# Shaping a minibinder against the kinase RsbW

The target was the serine/threonine-protein kinase RsbW from Micrococcales: MNGDEPVLRARVEGRAEIAFVDAVLDALEGIWSRADVADADRMLFGLAVSEIATNVVTHAPDDAEVRVTADLEVGRTALTAIIRDTAWPVDIAWADVSMPGPEAESGRGLALAREALDVLDHHVDHGNVWTLVRRLA

The starting binder was a helical protein of 75 residues: SEELYRQAYKTSAGRLLSLSGIPPTMPPDEAADALFDEFGELLEEIAESLVRTTPPGERSPLVRALAERLAERRQ

Here is the predicted structure of the unmutated complex.
Amino acid sequence: MNGDEPVLRARVEGRAEIAFVDAVLDALEGIWSRADVADADRMLFGLAVSEIATNVVTHAPDDAEVRVTADLEVGRTALTAIIRDTAWPVDIAWADVSMPGPEAESGRGLALAREALDVLDHHVDHGNVWTLVRRLA
Amino acid sequence: SEELYRQAYKTSAGRLLSLSGIPPTMPPDEAADALFDEFGELLEEIAESLVRTTPPGERSPLVRALAERLAERRQ
């Protein structure tokens, strides 16, 4: 309600395919061209968004009915992304993300995103909902 | 090259390079040096996570260069 009113926002929607990830990264570039965000924060937030978006689109490949959205916001004190899909819920074994284990890129992506963010949350609401927050110093 | 660019998007290491503005044609050792020069301590945690989760047989030249820099920094 108060406090973290966004200065800039962008919304991307599409099908669960790699083109969606490209579109989200393009939207971030648009935000960076208009916002005064430190280079480290841009890189780390972009990395996290890229990793989660990639996991989302690879979780439900070849299902033409899966829709995905990303809502990107730059606020005064934080960078926020909400990434949603209409796919089956994922089962996140958070303990495995921090261990040597998965040979797949999805586990590496979650580990990197967790390192780059202050908040990485997942819950189910008509599909998967991912909340990504990086606080600005 | 377009093929190098597409391959970069398939891995977390490649996405790191792309988001850092480092061209995919930059030699891996040079790219790793550039990343550490720009991001320093922040990169160490990211690079450590990437190296730890990528088995040696699956490491790209960039991931190997990052692993080398991490080992040097810990000495």
């Amino acid at each position: 309600m108060n406090g973290d009113e966004p200065v800039l926002r962008a919304r991307v929607e599409g099908r669960a395919e790699i083109a969606f990830v490209d579109a989200v990264l393009d939207a971030l570039e648009g935000i960076w061209s208009r916002a005064d965000v430190a280079d480290a924060d841009r890189m780390l937030f972009g990395l996290a968004v890229s990793e989660i978006a990639t996991n989302v689109v690879t979780h439900a490949p070849d299902d033409a009915e899966v829709r995905v959205t990303a809502d990107l916001e730059v606020g005064r004190t934080a960078l926020t992304a909400i990434i949603r899909d209409t796919a089956w819920p994922v089962d996140i074994a958070w303990a495995d993300v921090s261990m040597p284990g998965p040979e797949a890129e999805s586990g590496r992506g979650l580990a990197l995103a967790r390192e780059a963010l202050d908040v990485l949350d997942h819950h189910v609401d008509h599909g998967n909902v991912w909340t990504l927050v990086r606080r600005l110093a | 090259s377009e093929e190098l660019y597409r391959q970069a998007y398939k891995t977390s290491a490649g996405r790191l390079l792309s988001l850092s503005g480092i061209p995919p044609t930059m030699p891996p050792d040079e790219a790793a040096d550039a990343l550490f020069d720009e991001f320093g301590e922040l990169l160490e945690e990211i690079a450590e996570s990437l190296v730890r989760t990528t088995p040696p047989g699956e490491r790209s030249p960039l991931v190997r260069a990052l692993a080398e820099r991490l080992a040097e920094r810990r000495q």

Let's begin with the site, which was mostly helical. The target offered a nonpolar stretch around Met43, Leu44, Gly46 and Leu47, along with Leu25 and Leu112. Its charged residues there were largely acidic (Asp22, Asp39, Glu51, Glu105 and Glu115), with Arg108 the exception. The binder met this surface with residues from four helices.

Every structure and outcome here was computed by a predictive model, and none was measured. Each design made one change to the best sequence so far, which I'll call the parent sequence, and was compared with it.

## The binder's first and second helices

The first design, R15I in helix 2, ranked lower than the starting sequence. The binder's Arg15 had formed a salt bridge with the target's Glu51 and rested against Thr54. With isoleucine, the model could not place the binder reliably. A short, nonpolar side chain cannot pair with a carboxylate, so the missing charge was a likely cause.

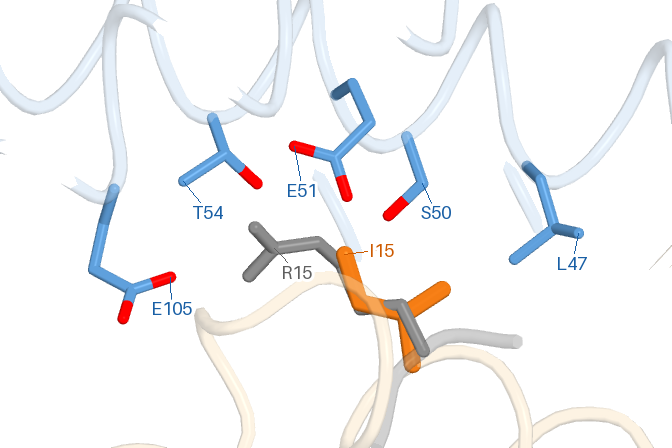
R15I is shown with the old side chain in gray, the new one in orange, and target residues including Glu51, Thr54 and Glu105 in blue. Each close-up shows one of several predicted models, with close polar atoms joined by dashes; a bond that most other predictions lack is treated as absent in the text.

Y9L, in helix 1, was predicted to be tolerated, ranking about level with the parent sequence. The binder's Tyr9 had leaned on the target's Leu25, whereas leucine lay against Ile18 and Asp22. Elsewhere in the binder, Arg15 and Leu42 gained contacts while Ile46 lost some. These exchanges may have cancelled out, and tyrosine stayed.

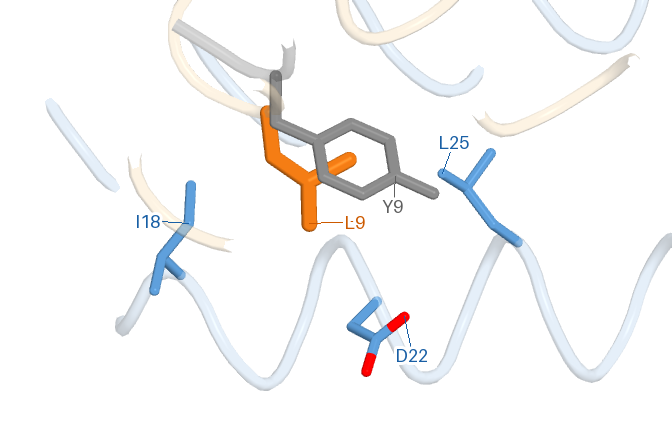
Y9L is shown with the target's Ile18, Asp22 and Leu25.

L19V, in helix 2, came out far ahead in the prediction. Both side chains sat on the target's Gly46 and Leu47, so the partners alone don't explain the gain. Glycine leaves the target's backbone exposed, and the shorter valine may have let the helices settle more snugly. In keeping with that, the binder's Tyr9 gained a hydrogen bond to the target's Asp22, and its Arg15 reached Ser50, although its Leu16 and Glu58 parted from Met43 and Arg108, respectively. This design became the parent sequence.

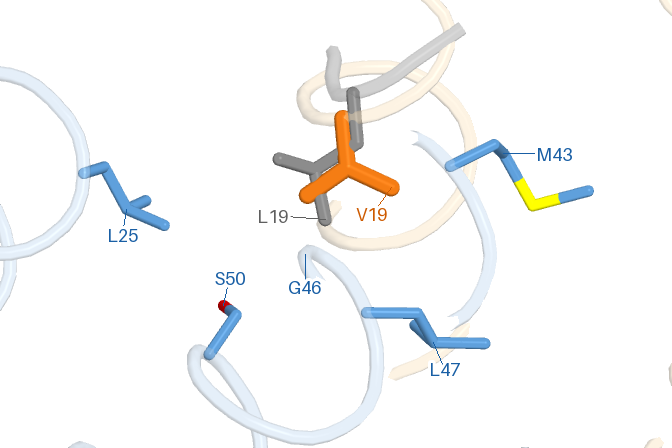
L19V is shown with the target's Leu25, Met43, Gly46, Leu47 and Ser50.

At the same position, V19M underperformed badly in silico. Valine had fitted over the target's Gly46 and Leu47, but methionine gave no dependable binding arrangement. Both are nonpolar, which suggests that the trouble was length. Valine was kept.

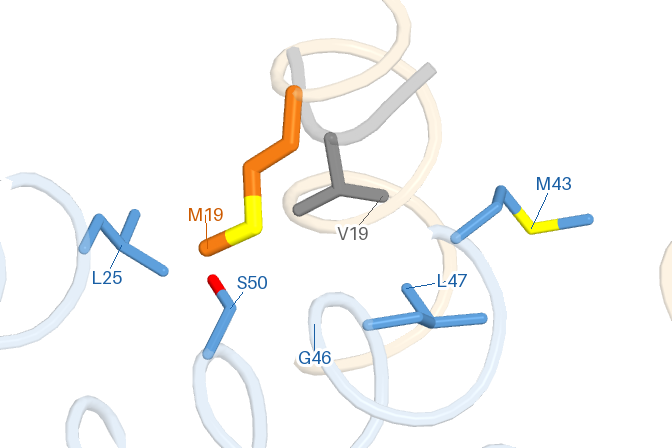
V19M is laid onto the parent sequence's pose, beside the target's Leu25, Gly46 and Leu47.

## The nonpolar face and its charged borders

F39S, in helix 3, was predicted to be severely damaging. The binder's Phe39 had covered the target's Asp39, Ala40 and Met43, while serine made no lasting contact. The binder's Leu43 now touched the target's Met43, but apparently could not replace the surface buried by an aromatic ring.

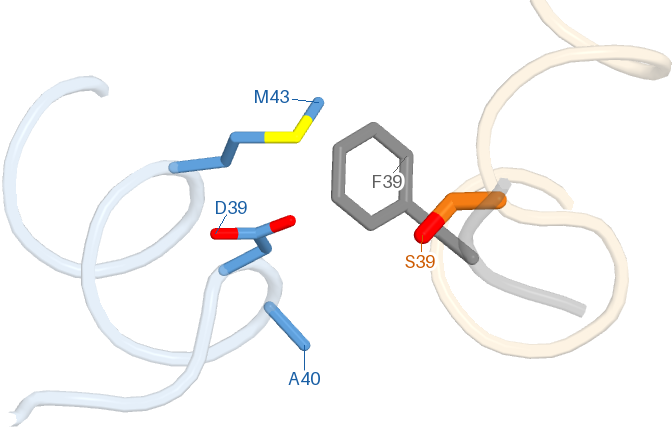
F39S is shown with the target's Asp39, Ala40 and Met43.

In helix 4, L50K ranked far lower than the parent sequence. The binder's Leu50 had nestled against the target's Arg108 and Leu112, and with lysine the binder's placement became uncertain. The change probably removed a nonpolar partner for Leu112 while bringing a positive charge up to the arginine.

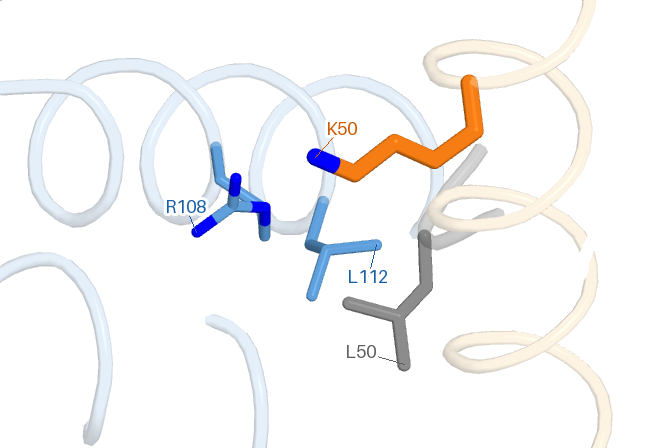
L50K is laid onto the parent sequence's pose, beside the target's Arg108 and Leu112.

Back in helix 3, E38R was predicted to be advantageous. The binder's Glu38 had held a negative charge close to the target's Asp39, and arginine formed a salt bridge with that same residue. The simplest reading is that a repulsion became an attraction. The change was carried forward, making the parent sequence L19V+E38R.

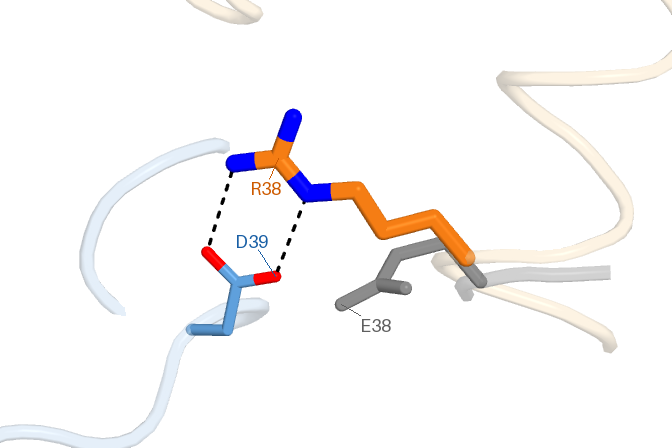
E38R is shown with the target's Asp39.

L16F, in helix 2, was far inferior by the score. The binder's Leu16 had rested on the target's Leu47, and phenylalanine left the model without a convincing complex. You might expect a larger hydrophobic group to bury more surface, but here there seems to have been no room for a rigid ring.

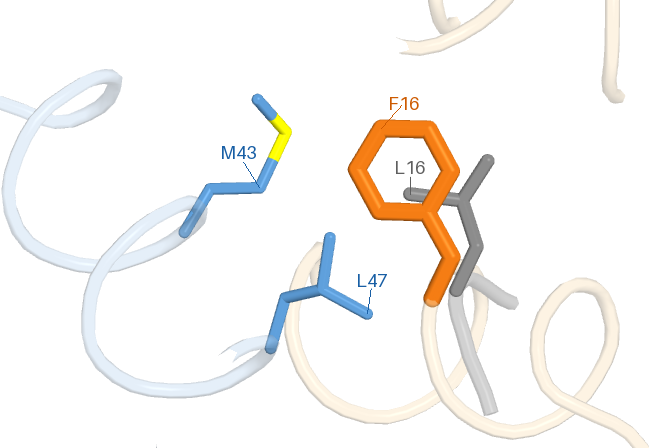
L16F is shown with the target's Met43 and Leu47.

## Around the target's Asp22, Asp39 and Glu105

Y9L, now made in helix 1 of the newer parent sequence, again came out about even. The binder's Tyr9 had been hydrogen-bonded to the target's Asp22. Leucine gave up that bond but touched Ile18, Val21 and Asp22, while the binder's Arg6 formed a salt bridge with Asp22 and met Ala19. This patch could apparently be engaged in more than one way. The change was not kept.

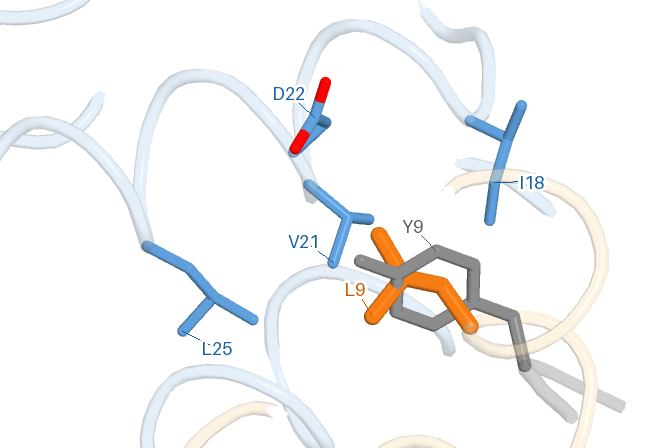
Y9L is shown with the target's Ile18, Val21, Asp22 and Leu25.

F39L, in helix 3, fell far behind in the prediction. Leucine still reached the target's Ala40 and Met43, but lost the ring's contact with Asp39. The salt bridge from the binder's Arg38 to Asp39 also disappeared, though its Glu58 regained one with Arg108. Together with the serine result, this suggests that the position needed the breadth of phenylalanine, perhaps partly to steady the neighboring arginine.

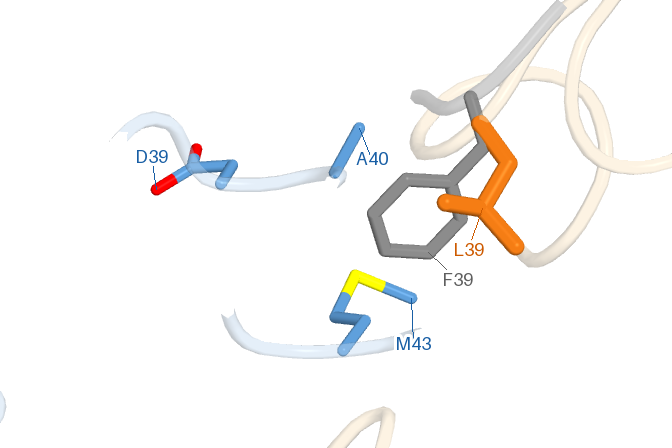
F39L is shown with the target's Asp39, Ala40 and Met43.

T11K, in the loop before helix 2, ranked much lower. The binder's Thr11 had lain against the target's Glu105, whereas lysine only grazed Ile18. The binder's Tyr9 also lost hold of Asp22, while its Glu58 again paired with Arg108. Despite the acidic surroundings, lysine found no salt bridge, and the compact threonine may have helped to position this loop.

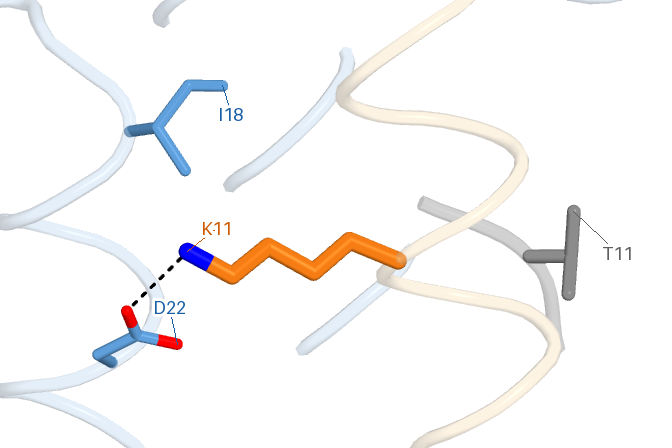
T11K is shown near the target's Ile18 and Asp22, with the old binder laid onto the new pose.

In helix 1, Y9D underperformed in silico. Tyrosine had touched and hydrogen-bonded to the target's Asp22, but aspartate found no steady partner. The binder shifted, costing its Ser12 a backbone hydrogen bond to the target's Glu105, and its Arg15 the contacts with Thr54 and Glu105. Since leucine had been tolerated, lost bulk or repulsion from Asp22 is a likelier explanation than the missing hydroxyl. The parent sequence remained L19V+E38R.

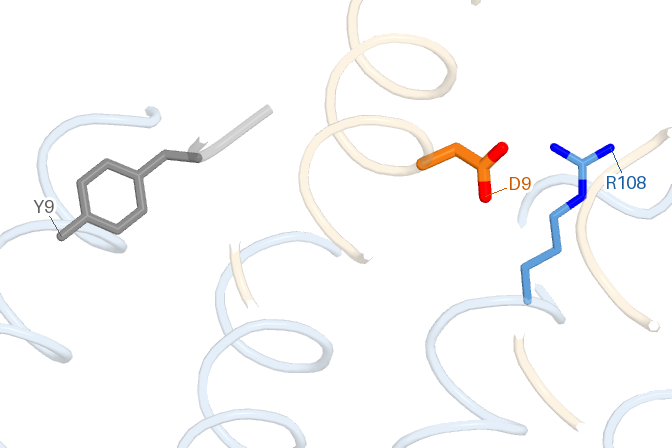
Y9D is shown with the target's Arg108, with the old binder laid onto the new pose.

## The binder's fourth helix

S49V outperformed the parent sequence in silico. The binder's Ser49 had only brushed the target's Ala111 and Leu112. Valine settled against both and also reached Glu115, so its methyl groups plausibly filled space that serine had left open. The parent sequence became L19V+E38R+S49V.

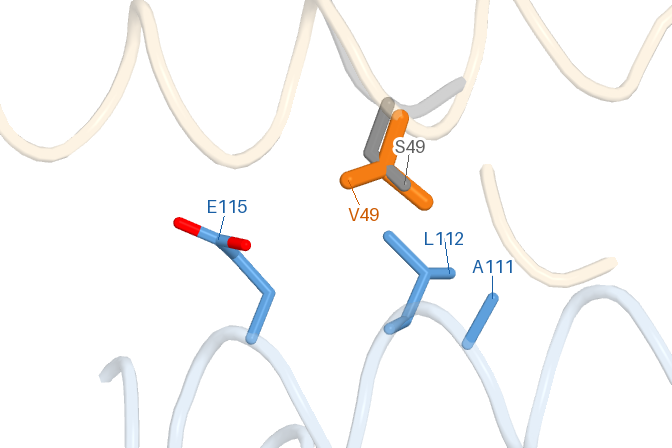
S49V is shown with the target's Ala111, Leu112 and Glu115.

At that same position, V49Y was predicted to be highly damaging. Tyrosine kept the target's Ala111 and Leu112 as partners but traded Glu115 for Arg108. Contacts moved elsewhere too: the binder's Phe39 left Ala40 and its Glu45 left Glu115, while its Leu42 and Ile46 picked up Met43. The large ring may have pushed helix 4 into a poorer seating.

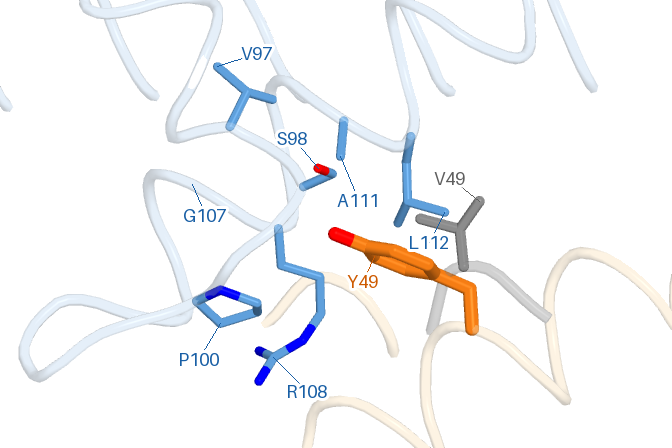
V49Y is shown with target residues including Pro100, Arg108, Ala111 and Leu112.

One helical turn away, E45S made little difference by the score. The binder's Glu45 had touched the target's Glu115, placing two negative charges together, and serine kept the contact without the charge. Perhaps solvent already softened that repulsion. Notice also that, unlike E38R, this change created no salt bridge. Glutamate stayed in the parent sequence.

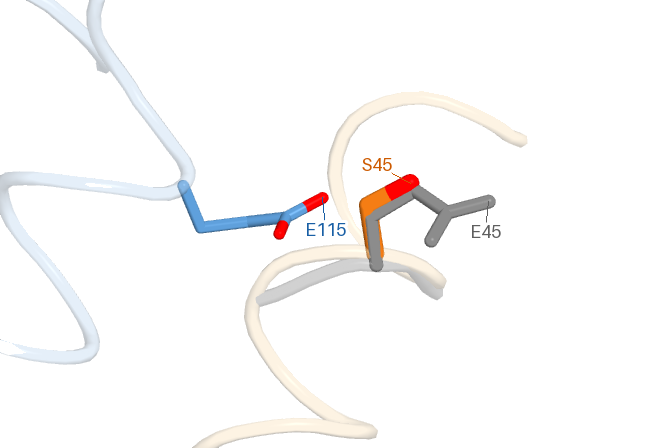
E45S is shown with the target's Glu115.

## The surface over the target's Gly46

V19L, which restored the starting residue in helix 2, came out behind the parent sequence in the prediction. Leucine touched the target's Leu25, Gly46 and Leu47, just as valine had. However, the binder's Tyr9 lost its hydrogen bond to Asp22, its Arg15 left Ser50, and its Leu16 moved from Leu47 to Met43. This largely reversed the effects of L19V, supporting the idea that a longer side chain here disturbed its neighbors' fit.

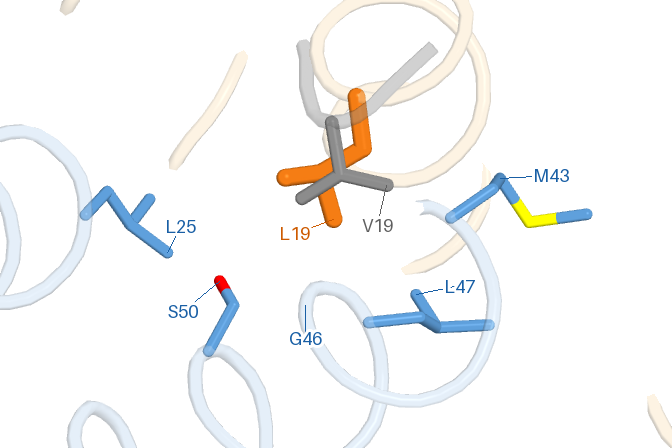
V19L is shown with the target's Leu25, Met43, Gly46, Leu47 and Ser50.

## The interface as a whole

The best design overall was L19V+E38R+S49V, which ranked far higher than the start and had a confidently predicted interface.

Its sequence was: SEELYRQAYKTSAGRLLSVSGIPPTMPPDEAADALFDRFGELLEEIAEVLVRTTPPGERSPLVRALAERLAERRQ

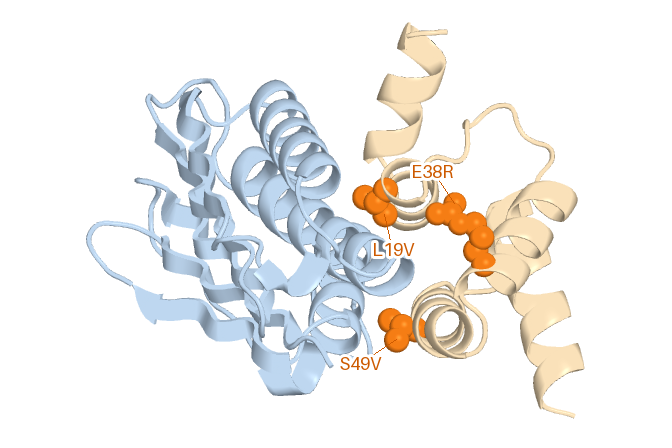
The final complex is shown with the target in pale blue, the binder in pale orange, and the side chains of L19V+E38R+S49V as orange spheres.

So what did this target want from a binder? The predictions favored nonpolar side chains of closely matched size. On helix 2, that meant leucine at position 16 against the target's Leu47, and a compact valine at 19 over Gly46. On helix 3, it meant a broad phenylalanine at 39 across the target's Asp39, Ala40 and Met43. On helix 4, it meant valine at 49 and leucine at 50 around the target's Leu112. The binder's Leu42 and Ile46 covered Leu44, though neither was varied.

Around that core, the predictions favored arginine at binder positions 15 and 38, the former paired with the target's Glu51 and Glu105 and the latter with Asp39. The binder's Ser12 hydrogen-bonded to the same two glutamates, and its Thr53 and Thr54 to Arg108, but those roles went untested. Binder position 9 accepted tyrosine or leucine, and position 45 glutamate or serine.

The predictions argued against longer or bulkier side chains at binder positions 16, 19 and 49, smaller ones at 39, isoleucine at 15, aspartate at 9, and lysine at 11 or 50. Even on this acidic site, added positive charge was favored only where it found an acidic partner.